Target, a TlpA family protein disulfide reductase from Sedimenticola: MRRWLWSWLLPLLLLTACDSAQAPLTIGQPVPAVQLERFAGGQLQFPDAYQGRVVLIHFWADWCALCRDELQESEPLHRRYHDQGLAVLAINMQQSRDTVADYLSRLAISYPVLLDGEGEMAQRYGVSALPLVYLLDRQGRLHTRMLGGASATQLEQIVKQLL

Starting nanobody (VHH): QVQLVESGGGMVQPGGSLRLSCAASGFTFKSYLMSWVRRAPGKGPEWVSTIFPKGSHTSYADSVKGRFTISRDNAKNTLYLQMNSLKPEDTALYYCATDKKYSDNPWEHWGQGTQVTVSS

Folding the sequences together gives this model.
């Protein structure tokens, strides 16, 4: 009479891998490496393509009402500080090249525009709301995070400290 | 073939004025951003000013703001820089350059430059 192998269900530790949102990046830590497409053509490895530069990142989309003026207001910063080591970047959040091209046709900006078409950067950098600005130091570490907008004066003050 | 020819440089006393011109050919001038860039003796290039294709937007280095005015005549394919209240530190070789949008290296084509010398 063998009564007894009651199945022990090992409680499968449910890996809570169903994380729908990424935490924001930690101030002072290196940002994750991602591959981005250039709007102007080609690809790059970020942040390595800008190693040694202070990086000002504008995350944007065409539905973001405040993004237009913030992108436009960074053109003078790009011009003034580019040769001193500033890189200003506009990173589009998951929109088509045609949407980006149409939007850019109504702006007077000249700094690089990058595309996060597959959403890797949005996920790994914790981009869940716009406008969002990141400032990186010359070592690729996150120095400043500004959600909900930033004035050109605020950005210029921080850029000058980091150069 | 892109050609940029600067002119209008010379010697001037401090406080004086000069107007630089850049004749452009070999590309659709009215569709390009254009810049003035200068190179002082023993120094690398320094951005001076940029103007957008239809002249709708201009920008200036802090060191020249309020003293220099960039303009363009798209009918004549000509870029201008009006320089007022000149200082000895404005002494440089001045280049006009095409300005490539959305690039890490904006200045793709340069002229030969025109010399500006400001001395008493």
């Amino acid at each position: 009479m063998r009564r007894w192998l009651w199945s022990w269900l090992l409680p499968l530790l449910l890996l809570t891998a169903c994380d729908s949102a990424q935490a924001p990046l930690t101030i002072g830590q290196p940002v994750p490496a991602v591959q981005l497409e250039r709007f102007a053509g080609g690809q790059l490895q970020f942040p390595d393509a800008y190693q040694g530069r202070v990086v000002l990142i504008h995350f944007w989309a065409d539905w973001c009402a405040l993004c237009r003026d913030e992108l436009q207001e960074s053109e003078p910063l790009h011009r003034r500080y580019h040769d001193q080591g500033l890189a200003v970047l506009a990173i589009n959040m998951q929109q088509s090249r045609d949407t980006v091209a149409d939007y850019l046709s109504r702006l007077a900006i000249s700094y690089p525009v990058l595309l996060d078409g597959e959403g890797e950067m949005a996920q790994r950098y914790g981009v869940s709301a716009l406008p969002l600005v990141y400032l990186l130091d010359r070592q690729g570490r996150l120095h400043t995070r500004m959600l909900g907008g930033a004035s050109a004066t605020q950005l210029e003050q921080i850029v000058k400290q980091l150069l | 073939q892109v050609q940029l020819v600067e002119s209008g440089g010379g010697m001037v006393q401090p406080g004086g004025s000069l107007r630089l011109s850049c004749a452009a050919s070999g590309f659709t001038f009215k569709s390009y951003l254009m810049s003035w860039v200068r190179r002082a003796p023993g120094k690398g290039p320094e951005w001076v000013s940029t103007i957008f294709p239809k002249g709708s937007h201009t920008s200036y280095a802090d060191s020249v703001k309020g003293r220099f005015t960039i303009s363009r005549d798209n009918a004549k394919n000509t870029l201008y820089l009006q320089m007022n209240s000149l200082k000895p530190e404005d002494t440089a070789l001045y280049y006009c350059a095409t300005d490539k949008k959305y690039s890490d290296n904006p200045w793709e084509h340069w002229g030969q430059g025109t010399q500006v010398t400001v001395s008493s």

The site combines helical target residues, including Glu75, Arg79 and His82, with a loop running from Leu107 to Pro112 and the neighboring Arg38 and Phe39. The nanobody meets it mainly through CDR2 and CDR3. Numbering is sequential along each chain and follows no antibody scheme. All structures and outcomes here are computed, not measured. Each round makes one substitution in the baseline, the best design so far.

Round 1 changes Lys101 to Asp in the binder's CDR3, giving a much poorer predicted binder. The lysine only grazes target Ile109 and Ser110, yet with aspartate the nanobody has no reliable placement. Charge reversal may matter, but such faint contacts do not explain the loss.

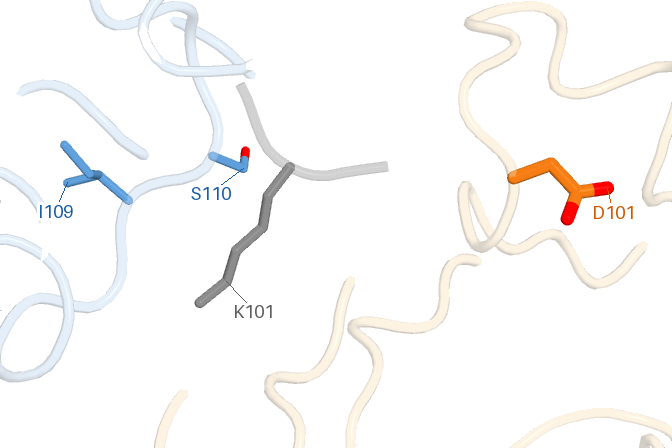
Lys101 to Asp on the earlier pose, with the old side chain gray, the new one orange, and target Ile109 and Ser110 blue. In every panel, a dashed line is a polar contact in that particular model; the text goes by what most predictions agree on, which may be fewer bonds.

Round 2 takes Thr50 to Gln in CDR2, and the variant is a far poorer predicted binder. Threonine hydrogen-bonds to target Arg79 and lies against it; the variant's position is uncertain. Glutamine can also hydrogen-bond, but is probably too long for the same geometry.

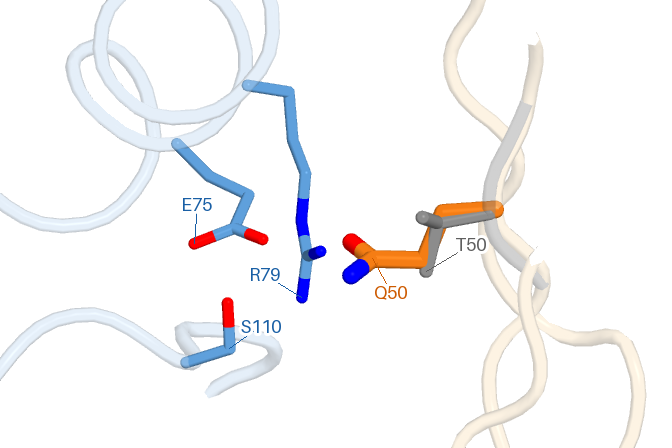
Thr50 to Gln on the earlier pose, with target Glu75, Arg79 and Ser110.

In round 3, Lys100 to Leu in CDR3 yields a much poorer predicted binder. The lysine makes only glancing contact with target Ser110, and no dependable complex emerges once a hydrophobic side chain replaces it. The contacts leave the cause open.

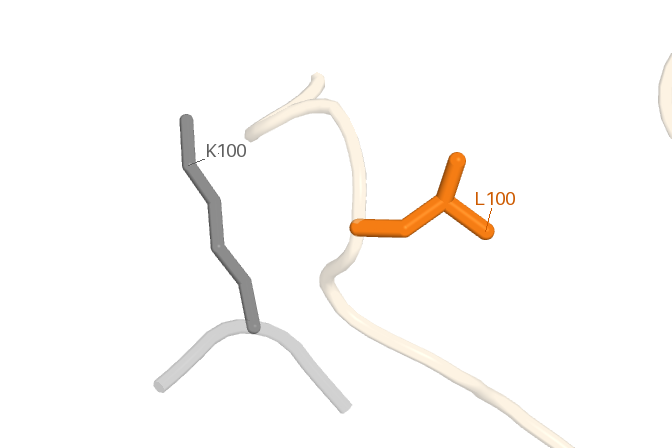
Lys100 to Leu on the earlier pose, with no target residue near enough to draw.

Round 4 tries Lys101 to Arg, and this too is a far poorer predicted binder. The light touch on target Ile109 and Ser110 gives way to an unresolved binding mode. Since arginine keeps the positive charge, charge alone cannot account for both results at this position.

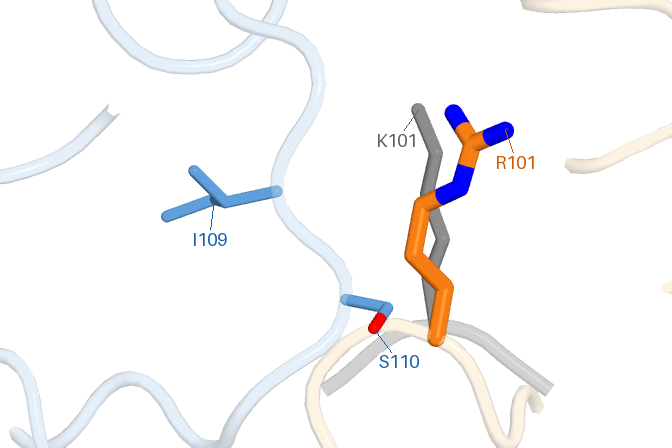
Lys101 to Arg beside target Ile109 and Ser110.

Round 5, Tyr102 to Arg in CDR3, produces a much poorer predicted binder. The tyrosine nestles among target Phe39, Leu104, Ile109, Ser110 and Val113, and its backbone hydrogen-bonds to that of Ser110. The arginine variant cannot be placed with confidence, plausibly because this largely hydrophobic patch suits an aromatic ring better than a flexible, charged chain.

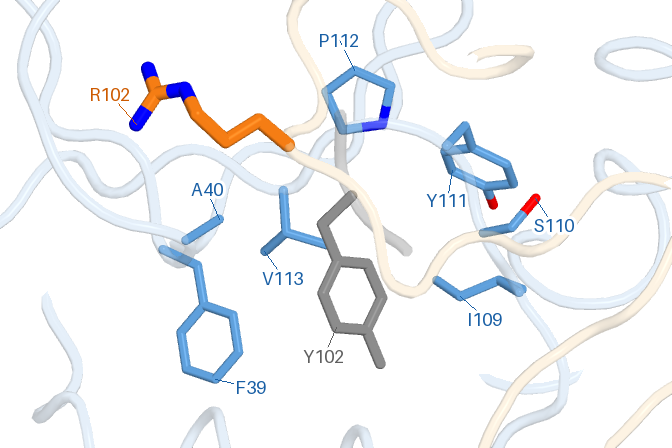
Tyr102 to Arg on the earlier pose, with target Phe39, Ala40 and Ile109 through Val113.

With Pro106 to Asn in CDR3, round 6 gives a far poorer predicted binder. Proline rests against target His82, whereas asparagine leaves the docking uncertain. Proline also restricts its own backbone, so the substitution may cost loop shape as well as contact.

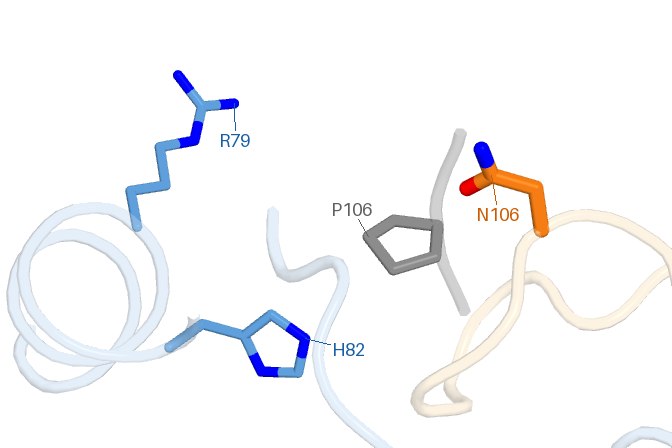
Pro106 to Asn near target Arg79 and His82.

Round 7 changes Ser59 to Arg in CDR2, and the result is a much poorer predicted binder. Serine has no consistent partner on the target, and the variant finds no convincing fit. No lost contact explains this, though a long, positive side chain might crowd the interface near target Arg79.

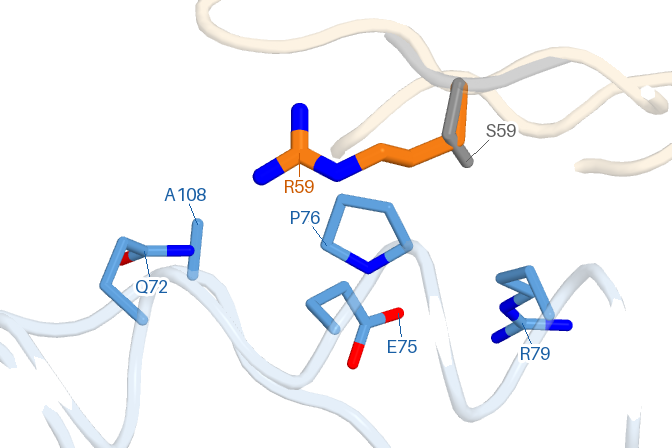
Ser59 to Arg on the earlier pose, with target Gln72, Glu75, Pro76, Arg79 and Ala108.

Round 8 takes Phe52 to Asn in CDR2, giving a better predicted binder. Phenylalanine leans on target Glu75, Ala108 and Ile109. With asparagine the nanobody shifts, and the new side chain hydrogen-bonds to the backbone of target Ser105 while touching Leu107 and Ala108. Binder His57 gains contact with target Arg106 and Leu107, including a hydrogen bond to the Arg106 backbone, while binder Thr50 loses its packing against Arg79 but keeps its hydrogen bond. A small polar residue seems to let CDR2 engage exposed target backbone. This variant becomes the baseline.

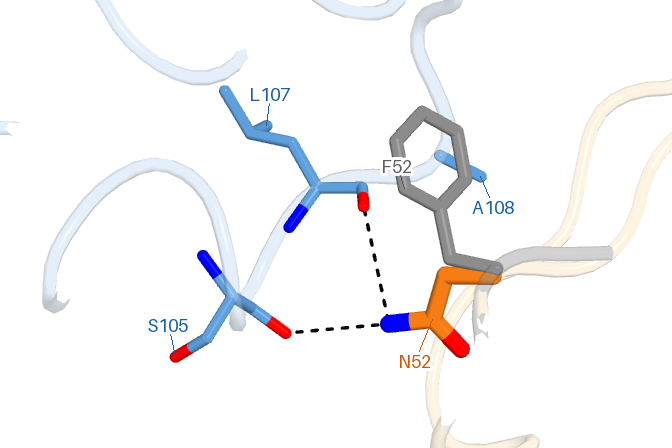
Phe52 to Asn, with the old binder laid onto the new pose beside target Ser105, Leu107 and Ala108.

In round 9, Asp104 to Pro in CDR3 makes a far poorer predicted binder. The aspartate forms a salt bridge with target Arg38, sits against and hydrogen-bonds to target Tyr50, and uses its backbone to hydrogen-bond to target His82. Proline has no carboxylate and constrains the backbone, either of which could explain why no reliable complex is found.

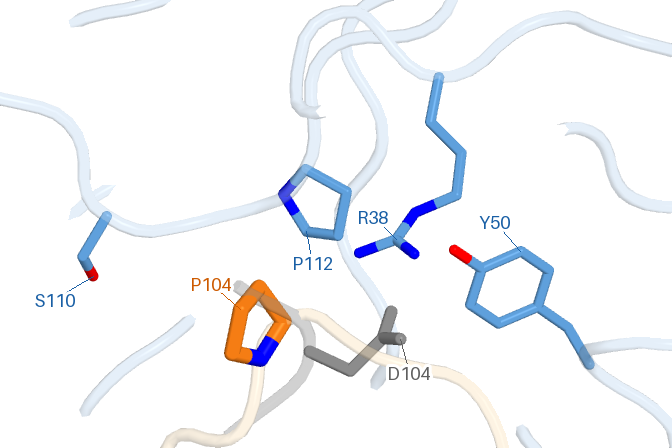
Asp104 to Pro among target Arg38, Tyr50, Ser110 and Pro112.

Round 10 tries Trp107 to Asn in CDR3, and the variant is a better predicted binder. Although the tryptophan lies against target Asp83 in the starting design, in this baseline it only brushes Arg79, as does asparagine. The contacts do not explain the gain. Asn107 joins Asn52 in the baseline.

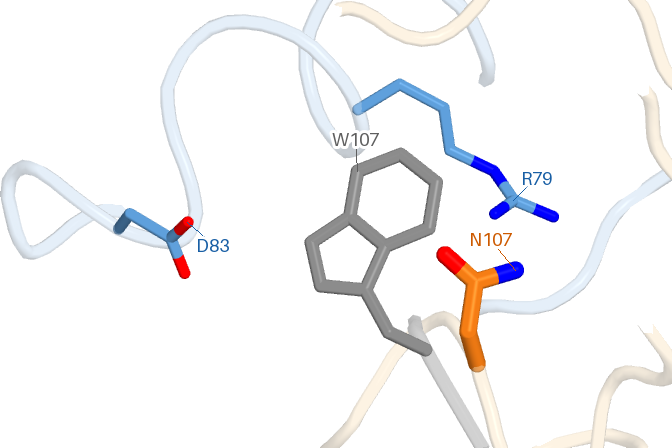
Trp107 to Asn near target Arg79 and Asp83.

Round 11, Asp99 to Glu in CDR3, yields a much poorer predicted binder. Both acids form a salt bridge with target Arg79, but Leu33 in the binder's CDR1 loses contact with target Ala108. Accommodating the extra methylene may disturb the fit nearby, even though the charge pair survives.

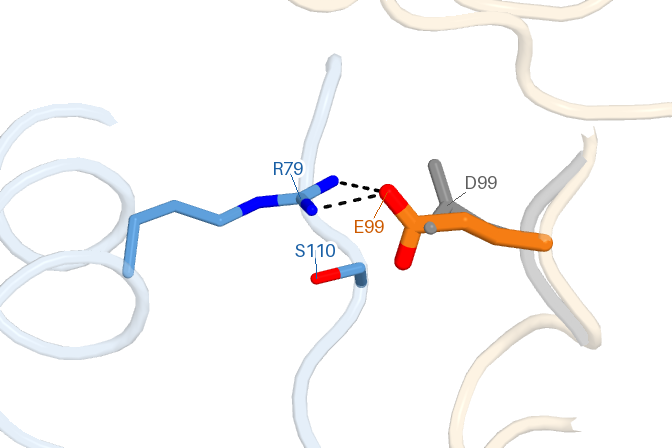
Asp99 to Glu with target Arg79 and Ser110.

Round 12 changes Tyr102 to His and gives a far poorer predicted binder. In this baseline, tyrosine contacts target Phe39, Leu104, Ile109 and Val113 and retains its backbone bond to Ser110. With histidine, the binding mode is uncertain. Read together with the arginine variant, this suggests that the patch needs a large, fairly hydrophobic ring.

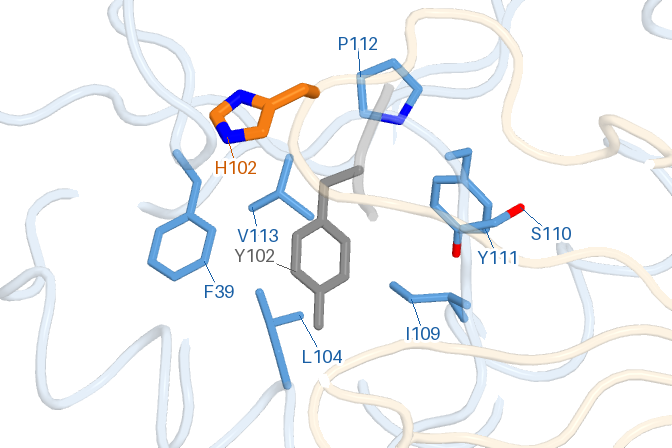
Tyr102 to His on the earlier pose, with target Phe39, Leu104 and Ile109 through Val113.

With His57 to Ala in CDR2, round 13 produces a better predicted binder. Histidine touches target Arg106 and Leu107 and hydrogen-bonds to the Arg106 backbone. Alanine gives up that bond and settles against Leu107 and Ala108, where a methyl group may fit the nonpolar surface more comfortably. The gain comes despite binder Asp62 now lying near another negative charge, target Glu156. Ala57 is carried forward.

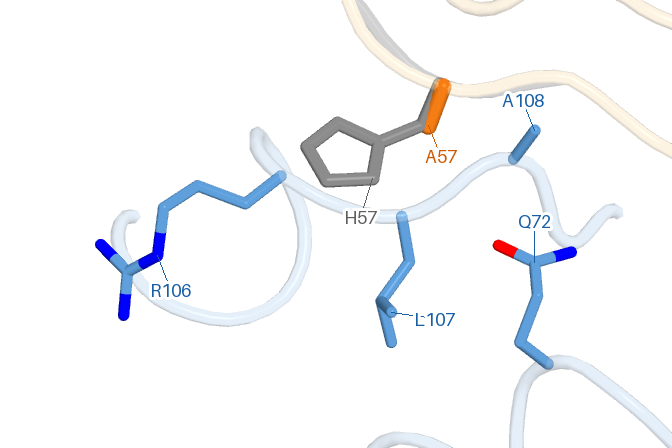
His57 to Ala with target Gln72, Arg106, Leu107 and Ala108.

In round 14, Thr50 to Glu results in a much poorer predicted binder. Threonine hydrogen-bonds to target Arg79, so an acid might look like a natural partner. Instead the nanobody docks differently, with glutamate forming a salt bridge to target Arg145. As with glutamine, the longer side chain probably fits badly in the original arrangement.

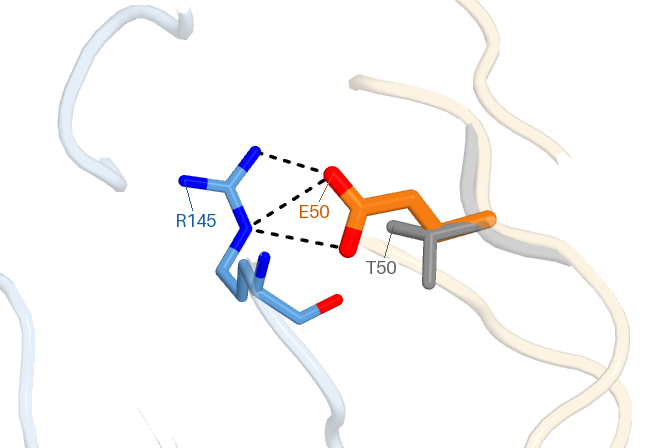
Thr50 to Glu, with the old binder laid onto the new pose beside target Arg145.

Round 15 takes Ser103 to Lys in CDR3, and the variant is a far poorer predicted binder. Serine shares a backbone-to-backbone hydrogen bond with target Ser110, while lysine makes no lasting contact. Binder Asp104 also loses its hydrogen bond to target Tyr50, and a new salt bridge from binder Asp62 to target Arg80 does not compensate. The long side chain may push this stretch of CDR3 out of position.

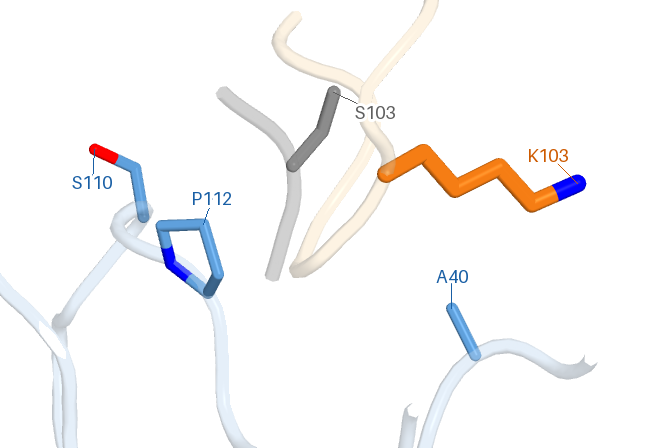
Ser103 to Lys near target Ala40, Ser110 and Pro112.

The best design of the series is that of round 13, combining Phe52 to Asn, Trp107 to Asn and His57 to Ala. It is a far better predicted binder than the start, and its interface is modelled with confidence.

Final sequence: QVQLVESGGGMVQPGGSLRLSCAASGFTFKSYLMSWVRRAPGKGPEWVSTINPKGSATSYADSVKGRFTISRDNAKNTLYLQMNSLKPEDTALYYCATDKKYSDNPNEHWGQGTQVTVSS

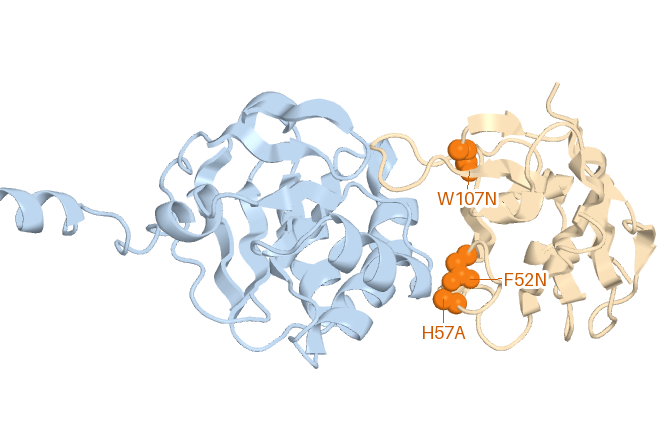
The whole final complex, with the target pale blue, the binder pale orange and the side chains that differ from the start as orange spheres.

Against this target, the predictions favor a CDR3 with a large aromatic ring, Tyr102, on the patch formed by target Phe39, Leu104 and Val113. Beside it they favor a small Ser103, whose backbone pairs with target Ser110, and an acidic Asp104 facing target Arg38 and Tyr50. Target Arg79 is a second focus, held by the binder's short polar Ser35, Thr50 and Asp99 and flanked by its Trp47 and Pro106. Along target Ser105 to Ala108, compact CDR2 residues are preferred: Asn52 to bond with the backbone and Ala57 for nonpolar contact. At binder position 107, asparagine ranks above tryptophan.

The predictions disfavor longer side chains at binder positions 50, 59, 99 and 103, even where the charge looks complementary, along with more polar replacements for Tyr102 and the loss of Asp104 or Pro106. They also favor keeping Lys100 and Lys101, although both have little contact with the target.